The starting design is a nanobody with no well-defined placement on its target, a type II toxin-antitoxin system RelE/ParE family toxin from Bacillaceae (possibly one domain of it). All structures and binding outcomes here are computed predictions, with no affinity measurements behind them.

Target sequence: MHYASEDHSRILLSEEFCVSPQKDKRLGRDEDLLERIASSLDSLDDFGTDKNYYPAGNLEPKGDGWWCLRIRHKNNYWRILFRKVDLKNYGIINIFLKKENKISKRDWDTAKRIAKREGWL

Starting nanobody: EVQLVESGGGVVQPGGSLRLSCVASRITYPLPLMAWYRQTPGNQRDWLATIGIYGGTDYADSVKGRFTVSRDNAKNTVYLQMNSLRPEDTALYYCRDFLARYWGQGTLVTVSS

The two are predicted to dock like this:
């Protein structure tokens, strides 16, 4: 578990999220995509889950305290799963490329395992 | 406010070496991913190298074999060792974590014959 930075004081990062730019070169080598991710986390830090501050579809509740940020970049969409972890903080679970409209069972199983390990359920 | 500050630039002859430093101030945790970029006037910033929190590295083809990125998490510092410098390496060099909102001032490297 890591804080993102003092600039994102409400944002906690999982280990999996922290290493994702090294493990996925489509992400780690793309300055513009990394900028879009940072901007999305700025919005989460500033506005929380208030949908009025997000473009339609870019912030979605997924049930049972799960939330998803969508990041559009070039011809792809990326998903960031997160949960509210206490009164003011959000736990960022992971990031992955959107392959279909529904989040896969594998991606959900991964996300639930990470959240349980971090104590963010 | 937390910022990344680059240093170590200067004037060097072709074939020479420089070591750049990037110091992160007022953070309580090591930054997850740090990267080096460079920029010449009138152009977009070019990605050069990336180093993850556990030391894994990746390099642009243009600098692979000549540049080495490293980090010292105890000092919140990332380094770029630049060897076999060429005139085309002349640029303003920046470091950045992937969640930073702003670019710093950079450090100027001039490679002149």
């Amino acid at each position: 578990m890591h804080y993102a930075s003092e600039d994102h004081s409400r944002i906690l990062l999982s280990e999996e999220f922290c290493v994702s730019p090294q493990k996925d070169k489509r992400l780690g080598r793309d300055e513009d995509l990394l900028e879009r991710i940072a901007s999305s986390l700025d919005s989460l830090d500033d506005f929380g889950t208030d949908k009025n501050y997000y473009p339609a579809g870019n912030l979605e509740p997924k049930g049972d305290g799960w939330w998803c940020l969508r990041i559009r970049h070039k011809n792809n969409y990326w998903r960031i799963l997160f949960r509210k972890v206490d009164l003011k903080n959000y736990g960022i679970i992971n990031i992955f490329l959107k392959k279909e409209n529904k989040i896969s069972k594998r991606d959900w199983d991964t996300a639930k395992r990470i959240a349980k390990r971090e104590g963010w359920l | 406010e937390v910022q990344l500050v680059e240093s170590g630039g200067g004037v060097v002859q072709p074939g020479g070496s420089l070591r750049l430093s990037c110091v992160a101030s007022r953070i309580t945790y090591p930054l997850p991913l740090m990267a080096w970029y460079r920029q010449t006037p009138g152009n977009q910033r070019d990605w050069l190298a990336t180093i993850g929190i556990y030391g894994g590295t990746d390099y642009a083809d243009s600098v692979k074999g000549r540049f080495t990125v490293s980090r010292d998490n105890a000092k919140n510092t990332v380094y770029l060792q630049m060897n076999s410098l060429r005139p085309e390496d002349t640029a303003l060099y920046y470091c950045r974590d992937f969640l930073a909102r702003y670019w710093g001032q950079g450090t100027l490297v001039t490679v002149s014959s």

Numbering is sequential along each chain rather than by an antibody scheme. Target residues are labelled as such, and all others are the nanobody's. Each candidate is built from and compared with the incumbent, the best design so far.

The first candidate carries L99->K in CDR3, where the leucine has no assignable partner. The mutation is predicted to be harmful and is dropped. The nanobody still lacks a defined placement, so contacts cannot explain the result.

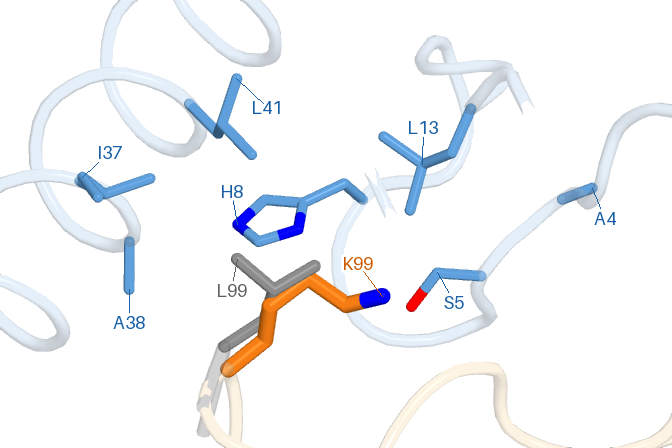
L99->K near target L13, I37, A38 and L41, with the old side chain gray, the new one orange and target residues blue. In every panel, a dashed line is a polar contact in that particular model; only those that persist from model to model count as bonds in the text.

Y54->L replaces a CDR2 tyrosine whose contacts are likewise undefined. This is predicted to be helpful, and the candidate becomes the incumbent. The nanobody now has a discernible placement, with L54 against target V19. A compact aliphatic side chain may suit that valine better than a bulky phenol does.

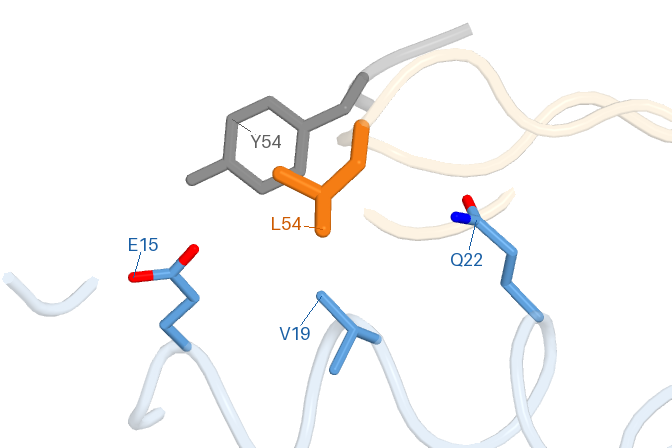
Y54->L with target E15, V19 and Q22.

Next comes P32->I + G52->A + G56->D. In CDR1, P32 rests on target C18; in CDR2, G52 grazes target Q22 and the G56 backbone hydrogen-bonds to it. The combination is predicted to be helpful and is carried forward. I32 reaches target P21 as well as C18, A52 and L54 lie against target Q22, and D56 both touches and hydrogen-bonds to that glutamine. L33 gains target L34. A closer fit around these helical residues seems to outweigh the losses, which include the D58 salt bridge to target K25, though no one mutation can be credited.

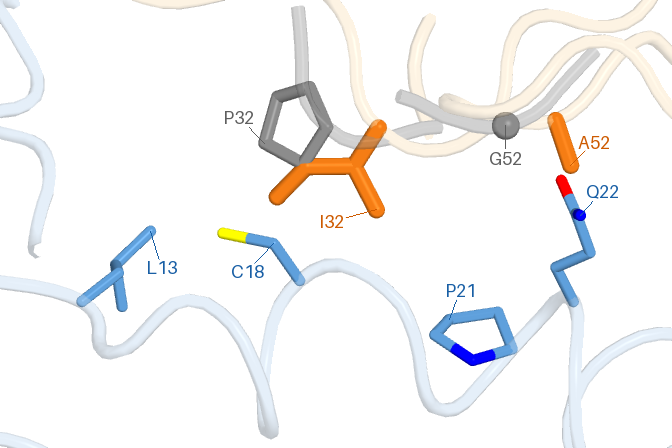
P32->I and G52->A with target L13, C18, P21 and Q22.

A52->K + D58->S + R101->E alters the alanine against target Q22, an aspartate now paired with target R29, and a CDR3 arginine salt-bridged to target D42, D45 and D46. The set is predicted to be very harmful, and no reliable placement survives. Plausibly, glutamate is repelled by the acidic patch, serine gives up an ion pair, and lysine fits poorly where alanine sat.

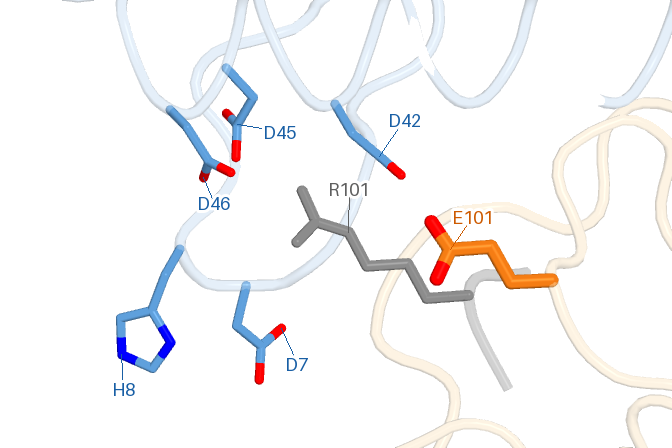
R101->E with target D7, H8, D42, D45 and D46.

In G55->S + D58->G, the glycine being replaced hydrogen-bonds to target Q22 through its backbone, and the aspartate pairs with target R29. Rejection follows, as the pair is predicted to be strongly harmful. Neither new residue keeps a consistent contact, the nanobody moves, and CDR1 loses contacts with target Y3, P21 and G28. Removing these polar anchors from CDR2 may loosen the neighboring loop too.

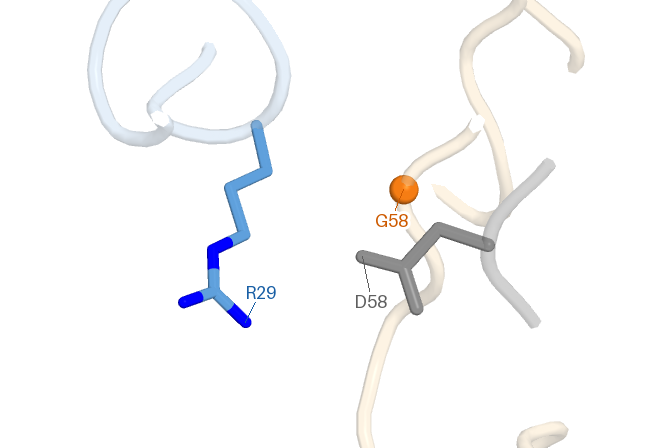
D58->G with target R29.

I32->L + I53->T changes the isoleucines that cover target C18 and P21 (I32) and target C18 and V19 (I53). Together they are predicted to be harmful. L32 retains only target C18, while T53 trades nonpolar contact for a hydrogen bond to that cysteine's backbone. The new bond probably does not repay the lost hydrophobic coverage.

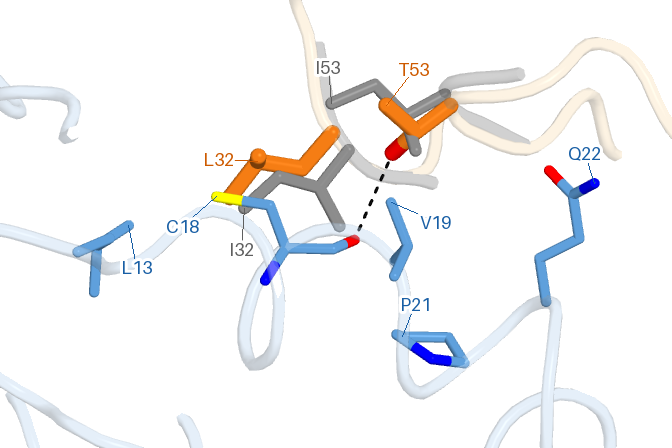
I32->L and I53->T with target L13, C18, V19, P21 and Q22.

L54->I swaps in an isomer of the leucine that lies against target V19 and Q22 and makes a backbone hydrogen bond to the latter. Small as it is, the mutation is predicted to be very harmful. I54 keeps target V19 but loses Q22, and the nanobody repositions, pulling I53 off target C18 and V19. Branching next to the backbone may disfavor the loop shape that leucine allows.

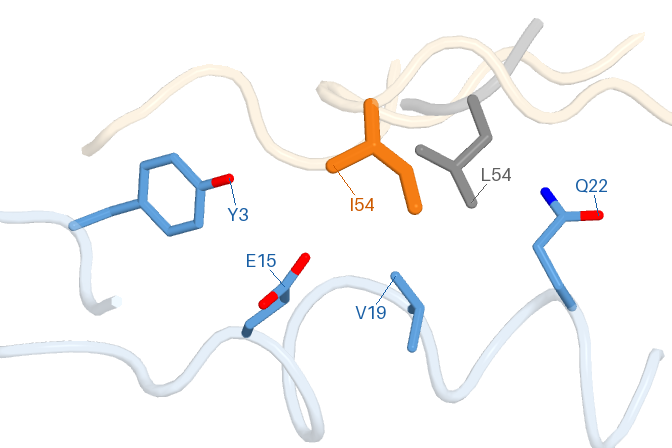
L54->I with target Y3, E15, V19 and Q22.

P30->S removes a CDR1 proline that rests against target Y3. It is predicted to be harmful, so the proline stays. Serine only brushes the tyrosine, and in the altered placement Y29 loses target Y3 and I32 loses target P21. Proline likely offers both a nonpolar face for the aromatic ring and a stiffer loop.

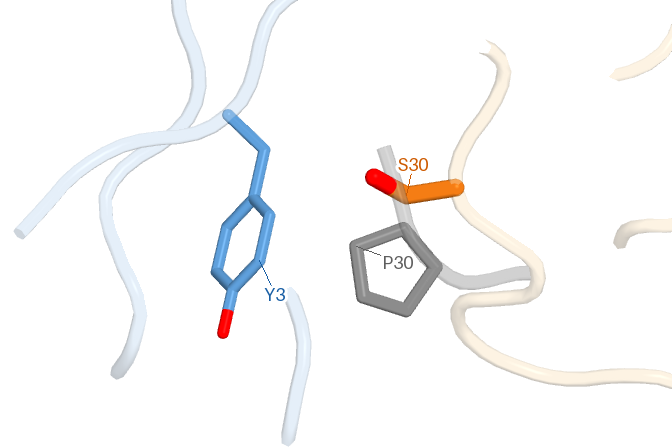
P30->S with target Y3.

L33->N + D58->E + R96->Y involves a leucine against target P21, G28 and L34, the aspartate paired with target R29, and a CDR3 arginine without a lasting partner. The result is predicted to be severely harmful. E58 preserves the salt bridge, Y96 hydrogen-bonds to target E35, and N33 hydrogen-bonds to the backbone of target G28 but loses L34. Placing a polar amide on a hydrophobic patch is a plausible cost, though it is not isolated here.

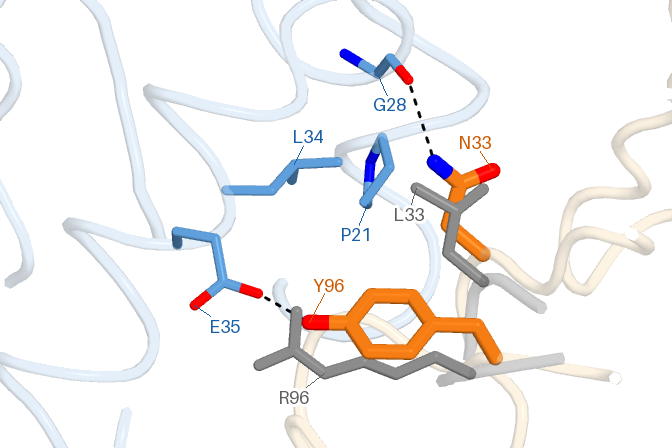
L33->N and R96->Y with target P21, G28, L34 and E35.

With I32->T + R101->I, the residues replaced are the isoleucine on target C18 and P21 and the arginine at target D42, D45 and D46. This pair is predicted to be highly harmful. T32 has no persistent contact, I101 touches only target A38, and the displaced nanobody loses I53's hold on target C18 and V19. Each site seems to get the opposite of the chemistry it favors, with a polar group facing nonpolar surface and a hydrocarbon replacing a complementary charge.

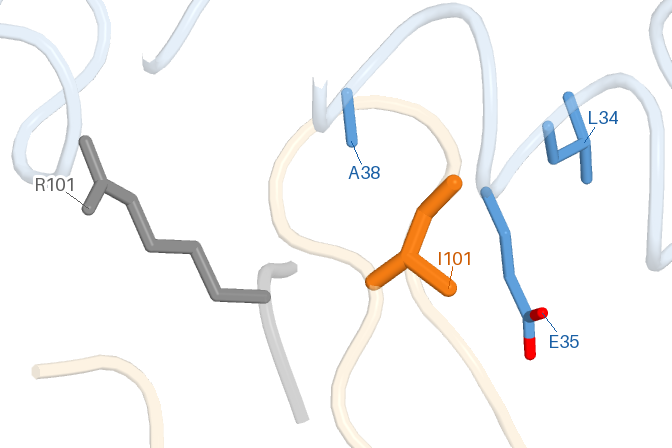
R101->I with target L34, E35 and A38, the old binder overlaid on the new pose.

I32->P + D56->G + D58->N restores two starting residues and neutralizes a third position. Beforehand, I32 covers target C18 and P21, D56 hydrogen-bonds to target Q22, and D58 pairs with target R29. The candidate is discarded, since the set is predicted to be very harmful. P32 reaches only target C18, G56 and N58 merely skim the surface, and I53 loses its contacts as the nanobody moves. Reduced packing and weaker polar anchoring may both contribute.

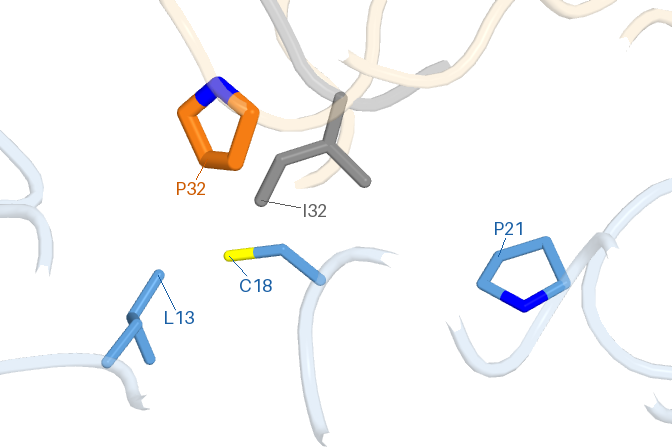
I32->P with target L13, C18 and P21.

Y29->F + L99->R + A100->K changes a CDR1 tyrosine against target Y3 and S5, a leucine against target A38, and an alanine with no regular partner. These mutations are predicted to be strongly harmful, leaving the placement undefined. Adjacent positive charges may be hard to accommodate near nonpolar target surface, but there are no new contacts to support this or to judge the missing hydroxyl.

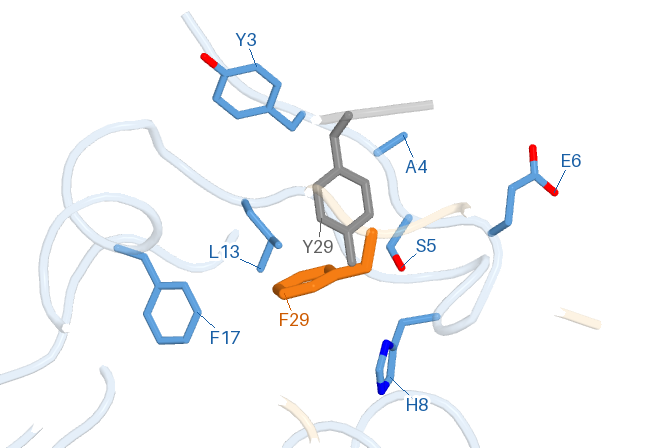
Y29->F with target Y3, A4, S5, H8 and L13, the variant overlaid on the incumbent's pose.

F98->I replaces the CDR3 ring that spans target P21 and L34. On its own, this is predicted to be very harmful. Isoleucine keeps only target L34 and the nanobody resettles, with R96 gaining salt bridges to target E31 and E35 while Y29 and L33 lose contacts. Hydrophobicity alone appears insufficient here, and the ring's breadth probably helps set the orientation.

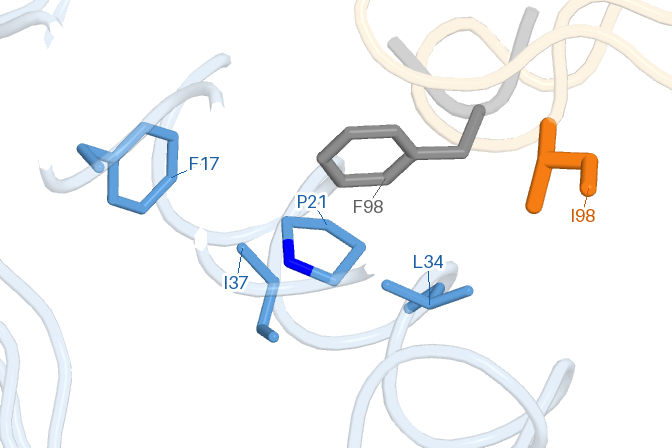
F98->I with target F17, P21, L34 and I37.

Y29->W + G55->A enlarges the aromatic residue against target Y3 and S5 and adds a methyl where the backbone hydrogen-bonds to target Q22. The pair is predicted to be harmless but brings no clear gain, so the incumbent stands. W29 adds target A4 and L13, including a backbone hydrogen bond with A4, and A55 keeps the bond to target Q22. Both positions seem to have some room, although the extra contact yields no evident benefit.

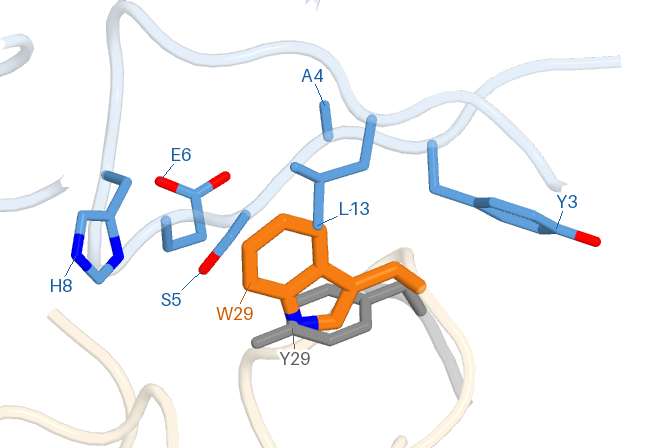
Y29->W with target Y3, A4, S5, H8 and L13.

In D56->T + L99->F, the outgoing aspartate hydrogen-bonds to target Q22 and the outgoing leucine touches target A38. The change is predicted to be harmful. T56 keeps the hydrogen bond and F99 reaches target F17, P21, L34 and I37, but I32, L33 and I53 lose target P21, G28 and V19, respectively. The larger ring may win its contacts at the other loops' expense.

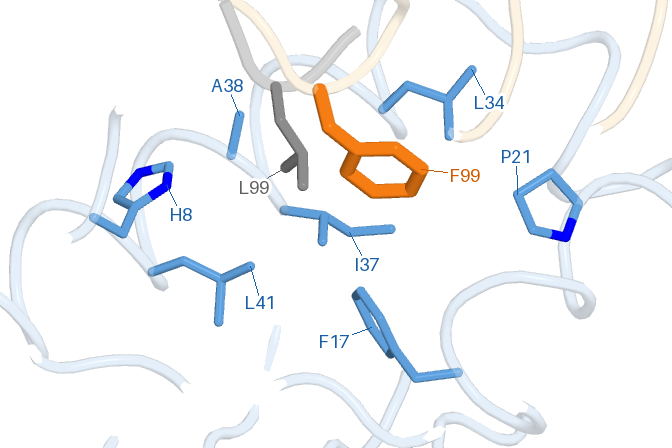
L99->F with target F17, P21, L34, I37 and A38.

I32->L now appears alone, at the position covering target C18 and P21. It too is predicted to be harmful. Leucine again keeps target C18 and misses P21, and a new backbone hydrogen bond from R101 to target D7 does not compensate. Isoleucine's shape seems better suited to spanning the cysteine and the proline.

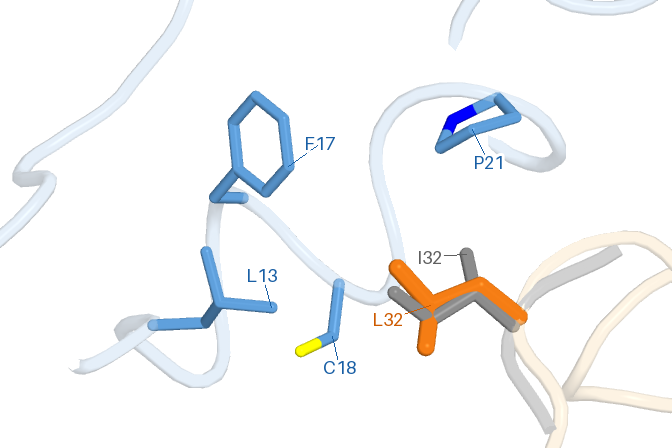
I32->L with target L13, F17, C18 and P21.

L33->F + A52->F + R101->Y puts aromatic rings in place of the leucine on target P21, G28 and L34, the alanine on target Q22, and the arginine at the acidic patch. Taken together, they are predicted to be harmful. F33 loses target G28, F52 adds target P21, and Y101 touches target A38 and hydrogen-bonds to D42. A neutral hydroxyl may be a poor substitute for arginine's salt bridges, though the added bulk could also matter.

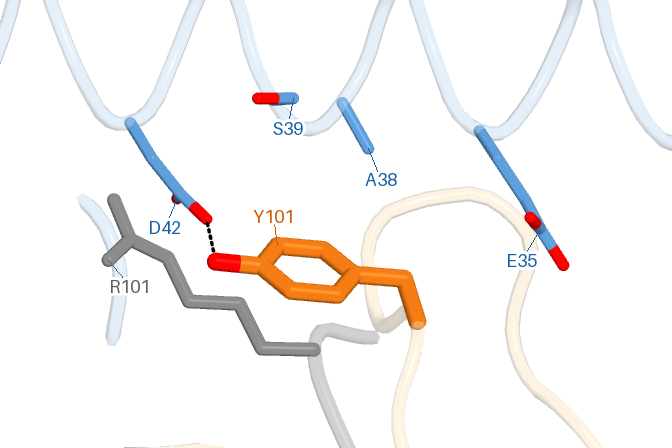
R101->Y with target E35, A38, S39 and D42, the old binder overlaid on the new pose.

A52->G + I53->R + F98->A acts on residues that touch target Q22, target C18 and V19, and target P21 and L34, respectively. The incumbent is retained because the set is predicted to be harmful. G52 and A98 make only glancing contact, R53 hydrogen-bonds to the backbone of target S14 and E15, and the nanobody slides, taking I32 off target C18 and P21. Lost nonpolar packing is the likely cost.

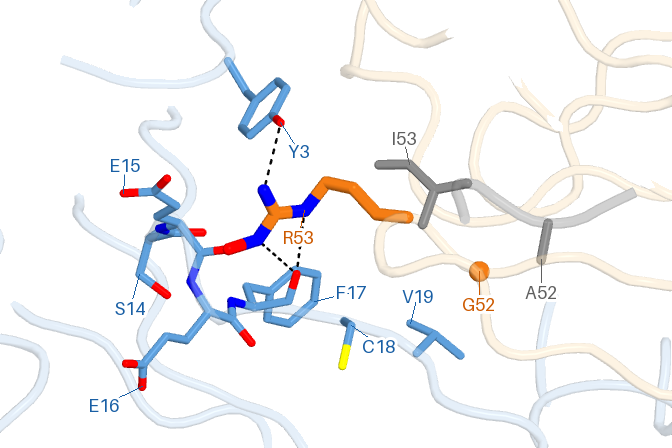
I53->R and A52->G with target S14, E15, C18 and V19.

L31->M + A100->F changes a CDR1 and a CDR3 residue, neither with a lasting target contact. The pair is predicted to be helpful and is adopted. M31 remains unengaged, while F100 settles against target H8 and L13. R26 gains a salt bridge to target E6 and R96 meets target E31, although L99 leaves target A38, R101 loses packing against target D42, and E1 approaches the like-charged target D7. The ring's newly covered surface is the likeliest benefit, but the two mutations are not tested separately.

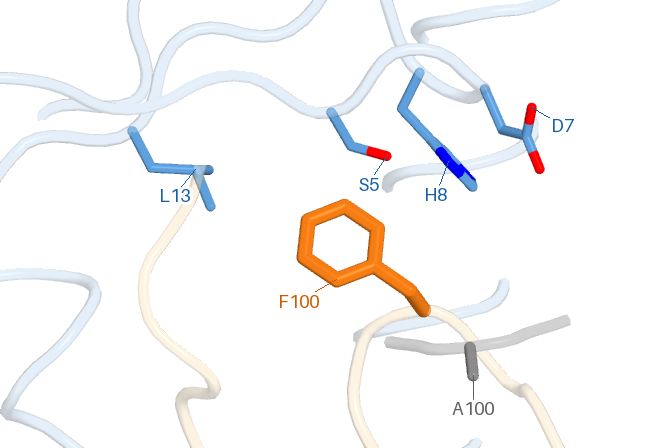
A100->F with target S5, D7, H8 and L13.

That candidate is the best overall, carrying L31->M + P32->I + G52->A + Y54->L + G56->D + A100->F. It is predicted to bind far better than the start, with moderate confidence in the modelled interface.

Final nanobody: EVQLVESGGGVVQPGGSLRLSCVASRITYPMILMAWYRQTPGNQRDWLATIAILGDTDYADSVKGRFTVSRDNAKNTVYLQMNSLRPEDTALYYCRDFLFRYWGQGTLVTVSS

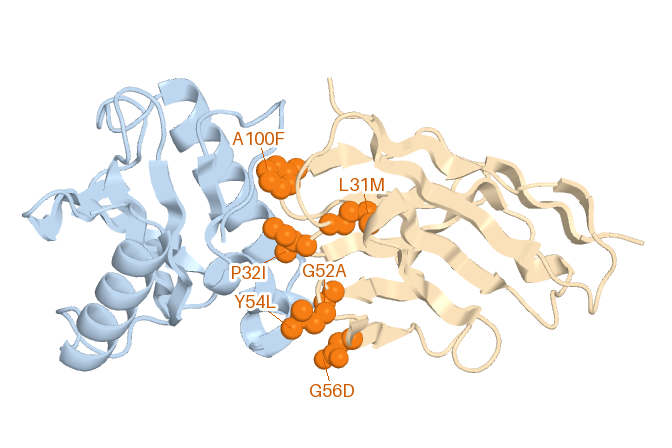
The whole final complex, with the target pale blue, the binder pale orange and side chains that differ from the start as orange spheres.

The predictions favor a binder that covers target C18, V19, P21 and L34 with closely fitted nonpolar side chains. Single mutations give the firmest support to isoleucine at 32, leucine at 54 and phenylalanine at 98, along with proline at 30 against target Y3. Combined mutations suggest keeping L33 and I53 aliphatic and placing an aromatic ring at 100 against target H8 and L13. Position 29 appears to accept tyrosine or tryptophan.

Around this core, the predictions favor complementary polar groups, although these are only ever varied in combination. Target Q22 is met by A52, the backbone at 54 and 55, and D56. In the final model, D56 and D58 pair with target K25 and R29, while R26, R96 and R101 pair with target E6, E31, and E35 and D42, respectively. The changes to avoid are polar residues on the hydrophobic core, positive charge at 99, loss of charge at 58 or 101, isomer swaps at 32 and 54, and added bulk that displaces existing contacts.